Minibinder design against a CRISPR-associated protein from Bacteroides salyersiae

The site on this Bacteroides salyersiae CRISPR-associated protein posed a problem of mixed chemistry. Nonpolar side chains sat among charged ones along a helix and its neighbouring loops, so a binder had to cover greasy surface without stranding polar groups away from water. All structures and outcomes here came from computational prediction, and none was checked by experiment.

Target sequence: MFINLSNHPSARWEKEQILAAMDFGEIVDIQFPSIPPEFDTQEVYNIADTYYHKCINLLPVSSSLHAIHIAGEPVFCFHIITKLLCAGYNVITSTTERMVKETADGQKISVFNFIKFRKYEL

Starting binder, 88 residues: GKLSKKEKRILRKVKKAIDESEEKYKDEPFAAELARKLKRLIKKGKKARAVYRSALRIGREHLEDENFDITFGFAKALAKAMREVEEE

Folding the sequences together gives this model.
């Protein structure tokens, strides 16, 4: 199983990123929560604990055969990633390469190409 | 080697998922070819995970064409079938 906890639903990923995720099996998207900017650290940690339990309920066995992909608000991510790693889960993020391309009207845009998943480690 | 009772149960679900995916994509000649390739692996005694990984490898061969979506559909159905047995 591949859990995607981010604002980037897997249906919109590049084919290579989808196949890389599917090496872990079924992809399950969890929409990243809205983190009110006025919340203090403990309030953010309380939200992250709810999502920690969502992850472990979907994936009750920790193993390197599964992955939890997390990207979003840094304080939320620090808390949940630390807890999942301590519980023995494989936690990863995406790496990308920035490419500059010109649009049909001559404007320059950044396009981000998926490279690989990178592991979090304690 | 011999397949366990659990592995035989997984493979029956995987074969059913292959057949259902072939029917879902019945207007696509590639779907019948893909189903035959994957079912041949089952006849050779391959485990469900090996059948699944072969589907993913075939998907990588089609990154630039429309057969990717068919392969992805098969792979999703196989992953779901394998997951359901693990949860029983």
């Amino acid at each position: 199983m591949f859990i995607n906890l981010s604002n980037h639903p897997s249906a919109r990923w590049e084919k290579e990123q989808i196949l890389a995720a599917m090496d872990f099996g079924e992809i399950v998207d969890i929409q990243f929560p809205s983190i009110p900017p006025e919340f203090d650290t403990q309030e953010v940690y309380n939200i992250a604990d709810t999502y920690y339990h969502k992850c472990i309920n979907l994936l009750p066995v920790s193993s390197s055969l599964h992955a939890i992909h997390i990207a979003g608000e840094p304080v939320f991510c620090f808390h949940i990633i630390t807890k999942l790693l301590c519980a023995g889960y494989n936690v990863i993020t995406s790496t990308t390469e920035r490419m500059v391309k010109e649009t049909a009207d001559g404007q320059k845009i950044s396009v981000f190409n998926f490279i690989k998943f990178r592991k979090y480690e304690l | 080697g011999k397949l366990s009772k659990k592995e035989k149960r997984i493979l029956r679900k995987v074969k059913k998922a292959i057949d259902e995916s072939e029917e879902k994509y019945k207007d696509e000649p590639f779907a019948a070819e893909l189903a035959r390739k994957l079912k041949r692996l089952i006849k050779k005694g391959k485990k469900a995970r090996a059948v699944y990984r072969s589907a993913l490898r075939i998907g990588r061969e089609h990154l630039e064409d429309e057969n990717f979506d068919i392969t992805f559909g098969f792979a999703k159905a196989l992953a779901k079938a394998m997951r359901e047995v693990e949860e029983e």

The starting binder faced the target with its third and fourth helices and the loop between them. Each variant was made from the best design so far, the incumbent, and compared with it. Edits always refer to binder positions.

1. R53N and L56V were made together in helix 3, where R53 had grazed target D23 and L56 had packed against target M22. The pair was predicted to diminish binding. No reliable pose emerged. Valine is shorter than leucine, and both new residues are poorer helix formers, so lost packing or a weaker helix could have been responsible.

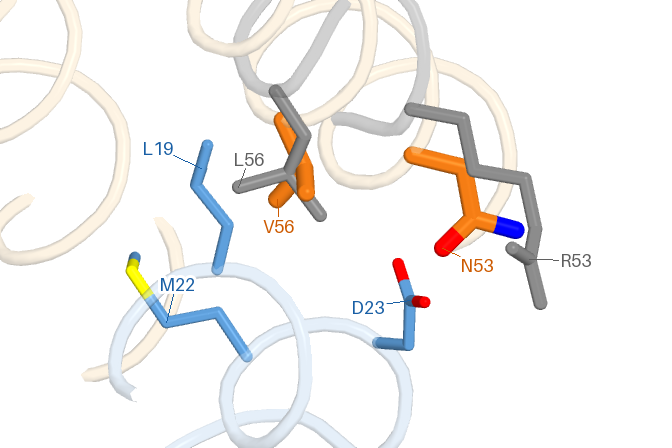
L56V and R53N near target L19, M22 and D23, with old side chains gray, new ones orange and target residues blue. These views use one predicted model apiece and draw its polar contacts as dashes; the discussion ignores those that don't recur across predictions.

2. L56F was combined with K76R in helix 4. L56 had rested on target M22, which K76 only brushed. This variant was predicted to bind far worse, and its placement on the target was uncertain. A rigid ring may not have fitted the space beside M22, though the arginine could also have contributed.

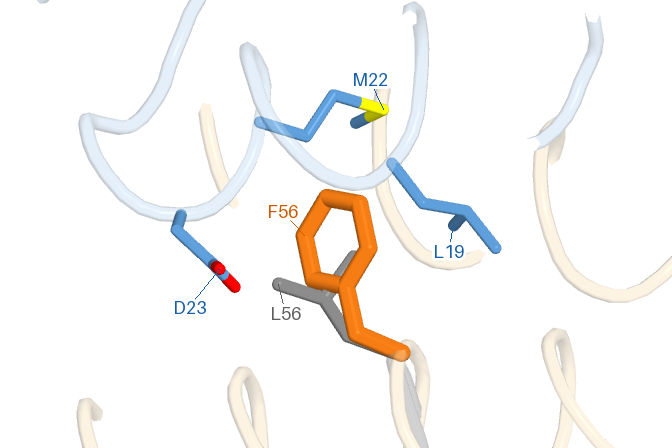
L56F near target L19, M22 and D23, with the variant superposed on the earlier design's pose.

3. L63K altered the loop, where leucine had packed against target K15 and E16 and its backbone had hydrogen-bonded to K15. The edit was predicted to diminish binding sharply. The model found no convincing arrangement of the complex. Lysine might have paired with E16, but it probably replaced useful nonpolar cover with a positive charge too near K15.

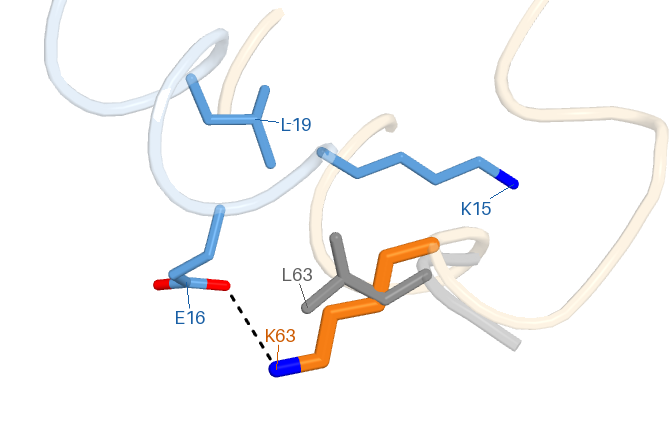
L63K beside target K15, E16 and L19.

4. Y52F removed a hydroxyl from helix 3. The tyrosine had lain against target M22 and G25 and hydrogen-bonded to the M22 backbone. The variant was predicted to bind worse. Phenylalanine kept the packing but could not make the hydrogen bond, suggesting that the hydroxyl added something the ring alone could not supply.

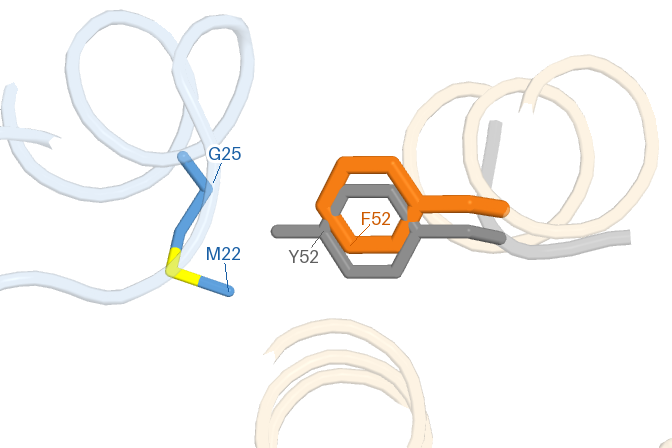
Y52F beside target M22 and G25.

5. L63V shortened the loop leucine that lay against target K15 and E16. This was predicted to diminish binding. Valine retained both packing partners and the backbone hydrogen bond to K15, so the contacts did not explain the loss. Its shorter, beta-branched side chain may have fitted less snugly.

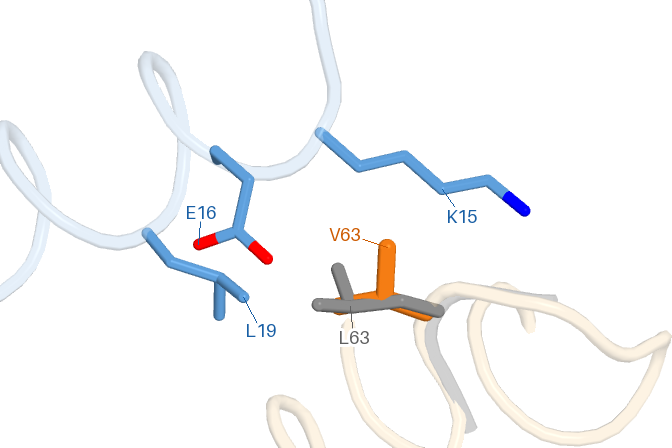
L63V beside target K15, E16 and L19.

6. Y52F and L56M changed two residues that packed on target M22, the tyrosine also bonding to its backbone. Together they were predicted to bind much worse, with no dependable pose. Since Y52F alone had cost less, the flexible methionine probably added to the damage, at least once the hydroxyl was gone.

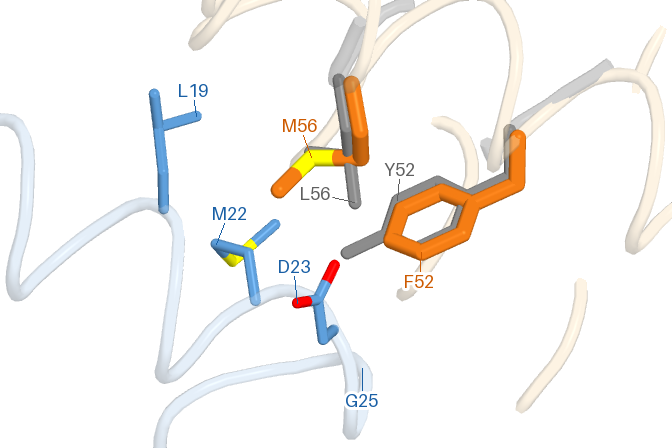
L56M and Y52F near target L19, M22, D23 and G25.

7. Y52H put a smaller, more polar ring in place of the tyrosine that covered target M22 and G25. The variant was predicted to bind worse. Histidine scarcely reached either residue and made no hydrogen bond to M22. Binder R60 lost its hydrogen bond to the target L19 backbone and switched its salt bridge from target D23 to E16, while binder R53 took up D23. The new ion pairs apparently did not make up for the losses.

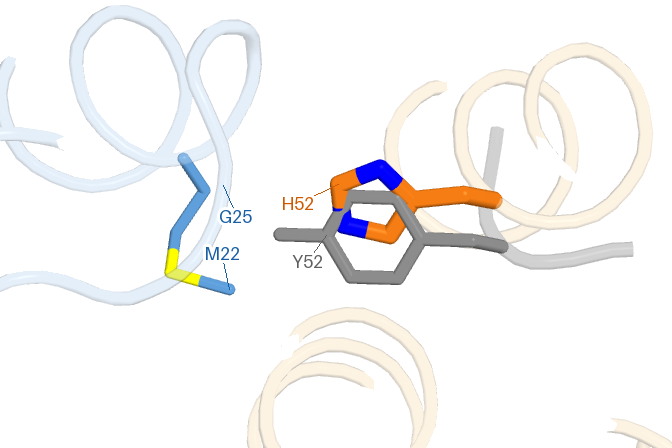
Y52H beside target M22 and G25.

8. G59A in helix 3 was paired with E87L near the end of helix 4. G59 had lightly touched target L19, and E87 had no lasting target contact. The pair was predicted to boost binding greatly and became the incumbent. A59 still only skimmed L19, while L87 packed against target V61. Leucine plausibly extended the interface onto a nonpolar loop, and alanine may have steadied the helix, but neither edit was tested alone.

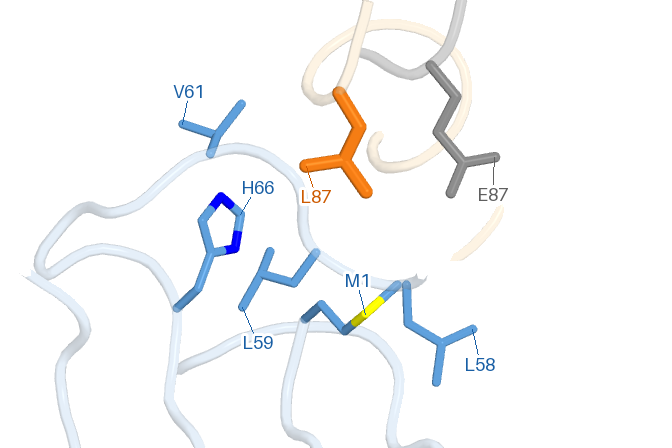
E87L near target M1, L59, V61 and H66, with the old binder superposed on the new pose.

9. R60Y replaced a helix 3 arginine that packed on target L19, hydrogen-bonded to its backbone and formed a salt bridge with target D23. The edit was predicted to diminish binding. Tyrosine kept only the packing, and binder R53 paired with D23 instead. A neutral ring seemed a poor substitute for a flexible cation beside these acidic residues.

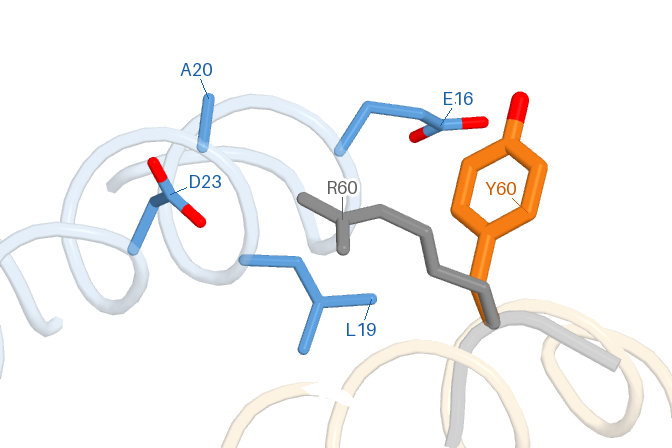
R60Y among target E16, L19, A20 and D23.

10. Y52H was tried on the new incumbent, where tyrosine still packed on target M22 and G25 and bonded to the M22 backbone. This time the variant was predicted to bind far worse. Histidine again made only glancing contact, probably being too short to stand in for tyrosine. Unlike in variant 7, no new salt bridges appeared.

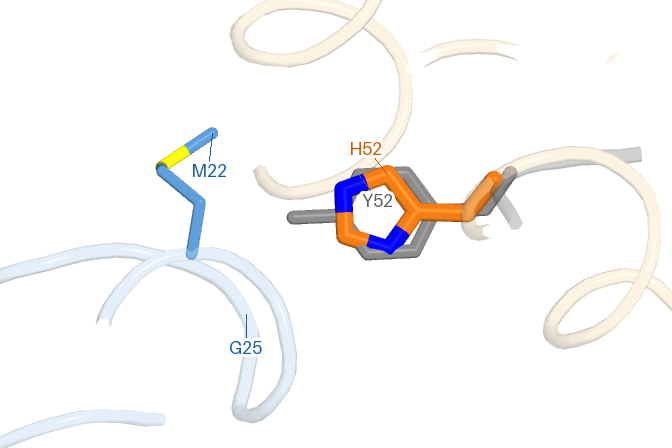
Y52H in the updated binder, beside target M22 and G25.

11. R60F exchanged the arginine that engaged target L19 and D23 for a wholly nonpolar ring. It was predicted to bind worse. F60 packed on L19, binder F72 gained contact with L19 as well, and binder R53 bridged to D23. As with tyrosine, packing apparently did not compensate for losing the charged group at position 60.

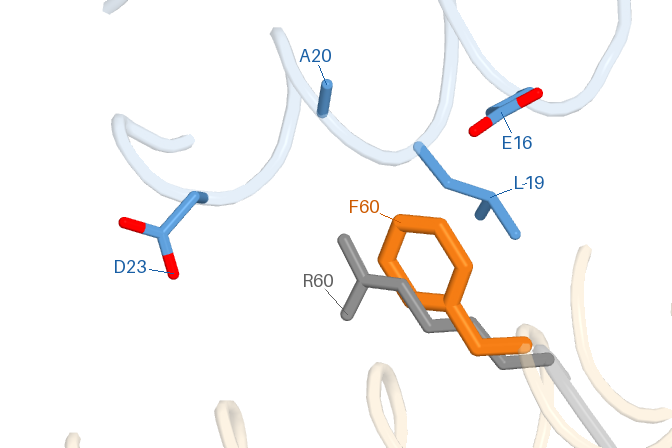
R60F among target E16, L19, A20 and D23.

12. A55L was made together with L87E, a return to the starting residue. A55, in helix 3, had no steady target contact, whereas L87 had packed on target V61. The combination was predicted to diminish binding. Neither new residue held a contact with the target. This fitted a role for leucine at V61, although L55 could have had its own effect on the binder's fold.

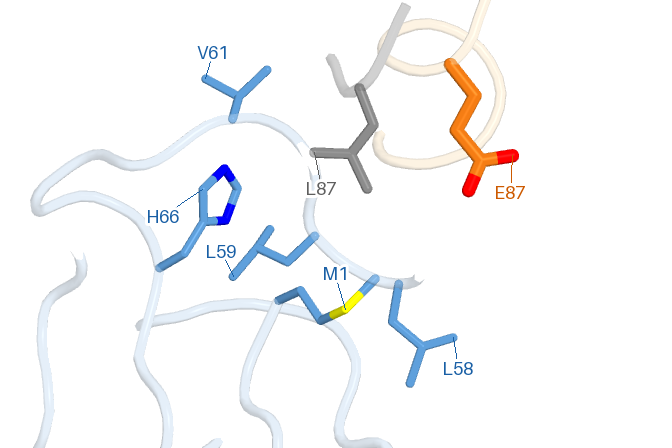
L87E near target M1, L59, V61 and H66.

13. F68W enlarged the helix 4 ring that lay against target K15 and L19. The edit was predicted to boost binding, and this variant took over as the incumbent. Tryptophan kept the same partners, while binder R60 lost its hydrogen bond to the L19 backbone. The contacts alone did not account for the gain, but the broader indole may have better covered L19 and the aliphatic stem of K15.

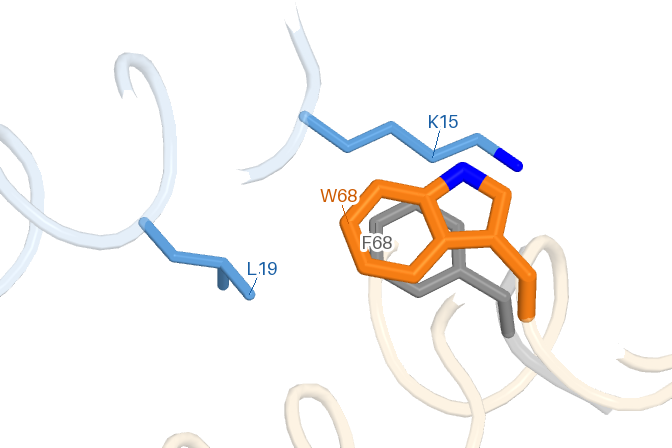
F68W against target K15 and L19.

14. I70V trimmed a helix 4 residue with no persistent target contact. Predicted binding was essentially unchanged, and the incumbent stayed. Valine also made no steady contact, so a small, conservative change away from the interface appeared to be tolerated.

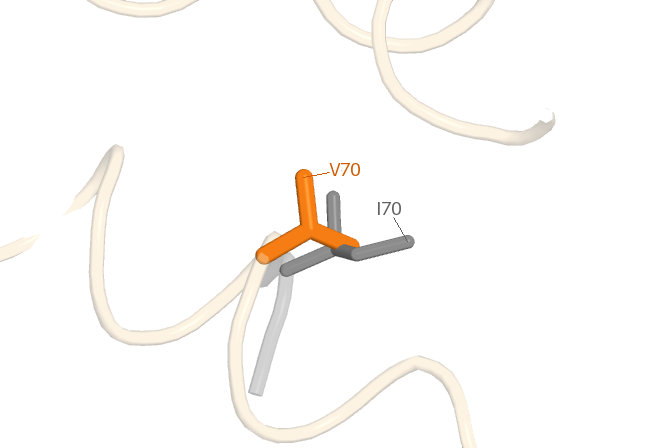
I70V, with no target residue near enough to be drawn.

15. R60K swapped one cation for another at a position that, in this incumbent, packed on target L19. The variant was predicted to bind about equally well and was not carried forward. Lysine maintained that packing, though binder L63 lost touch with target E16. A long aliphatic chain with a positive tip seemed sufficient here.

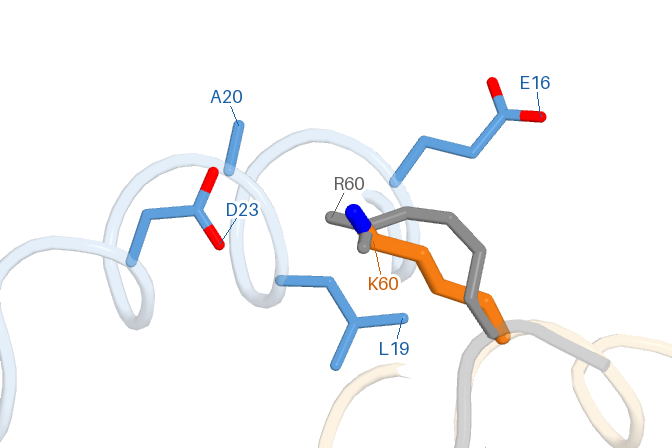
R60K among target E16, L19, A20 and D23.

16. Y52L and R60F replaced the tyrosine bonded to the target M22 backbone and the arginine resting on target L19. The pair was predicted to diminish binding. L52 hardly met M22 or G25, F60 packed on target E16 and L19, and binder L63 came away from L19. Binder R49 gained hydrogen bonds to the backbones of target D23 and L65 and packed on L65. Earlier results at both positions suggested that either edit could have contributed.

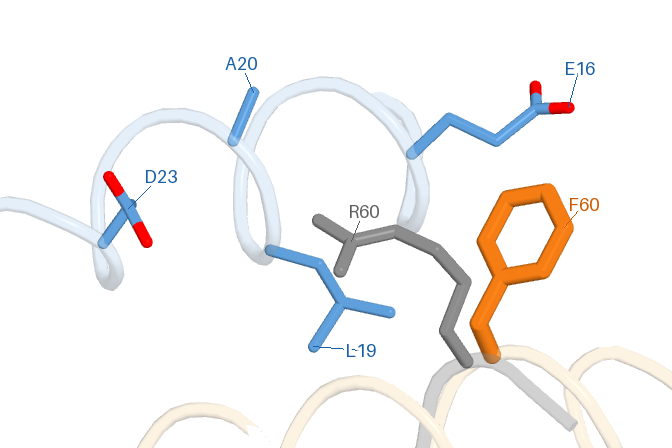
R60F among target E16, L19, A20 and D23.

17. R83E reversed a charge in helix 4, where arginine had packed on target M1 and E26 and formed a salt bridge with E26. The variant was predicted to bind better and became the incumbent. E83 kept the packing and hydrogen-bonded to the backbones of M1 and E26, despite lying near the like charge of E26. Binder L87 gained contact with target L59, while binder K80 left E26. The backbone bonds and added packing may have outweighed the repulsion.

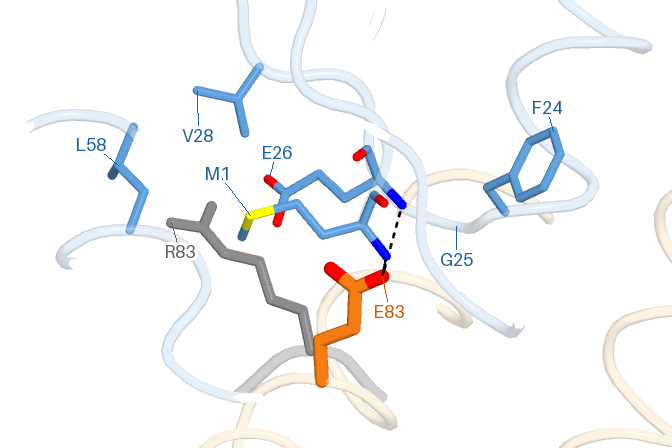
R83E near target M1, F24, G25 and E26.

The best design overall carried G59A, F68W, R83E and E87L. It was predicted to bind far better than the starting binder, with a confidently modelled interface.

Final binder: GKLSKKEKRILRKVKKAIDESEEKYKDEPFAAELARKLKRLIKKGKKARAVYRSALRIAREHLEDENWDITFGFAKALAKAMEEVELE

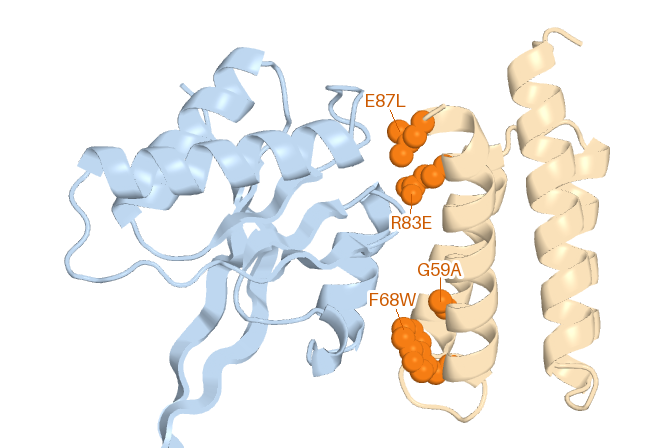
The final complex, with the target pale blue, the binder pale orange and side chains that differ from the start as orange spheres.

Against this target, the predictions favored nonpolar cover along the K15 to M22 helix, supported by hydrogen bonds to the target backbone. Binder position 52 did best as tyrosine, which both packed on target M22 and bonded to its backbone. Binder L56 and F72 also covered M22, although position 56 was never edited alone and 72 was left untested. Leucine at 63 and tryptophan at 68 suited target K15 and L19. Position 60 favored arginine or lysine, which could lie across L19 near the target's acids; in the final model, R60 paired with target E16.

At the other end, the predictions favored glutamate at 83 for the backbones of target M1 and E26, and probably leucine at 87, which finally packed on target M1, L59, V61 and H66. Alanine at 59 was kept, though its own contribution was unresolved. The changes to avoid were phenylalanine or smaller residues at 52, lysine or valine at 63, aromatic rings at 60 and, less certainly, replacements for L56.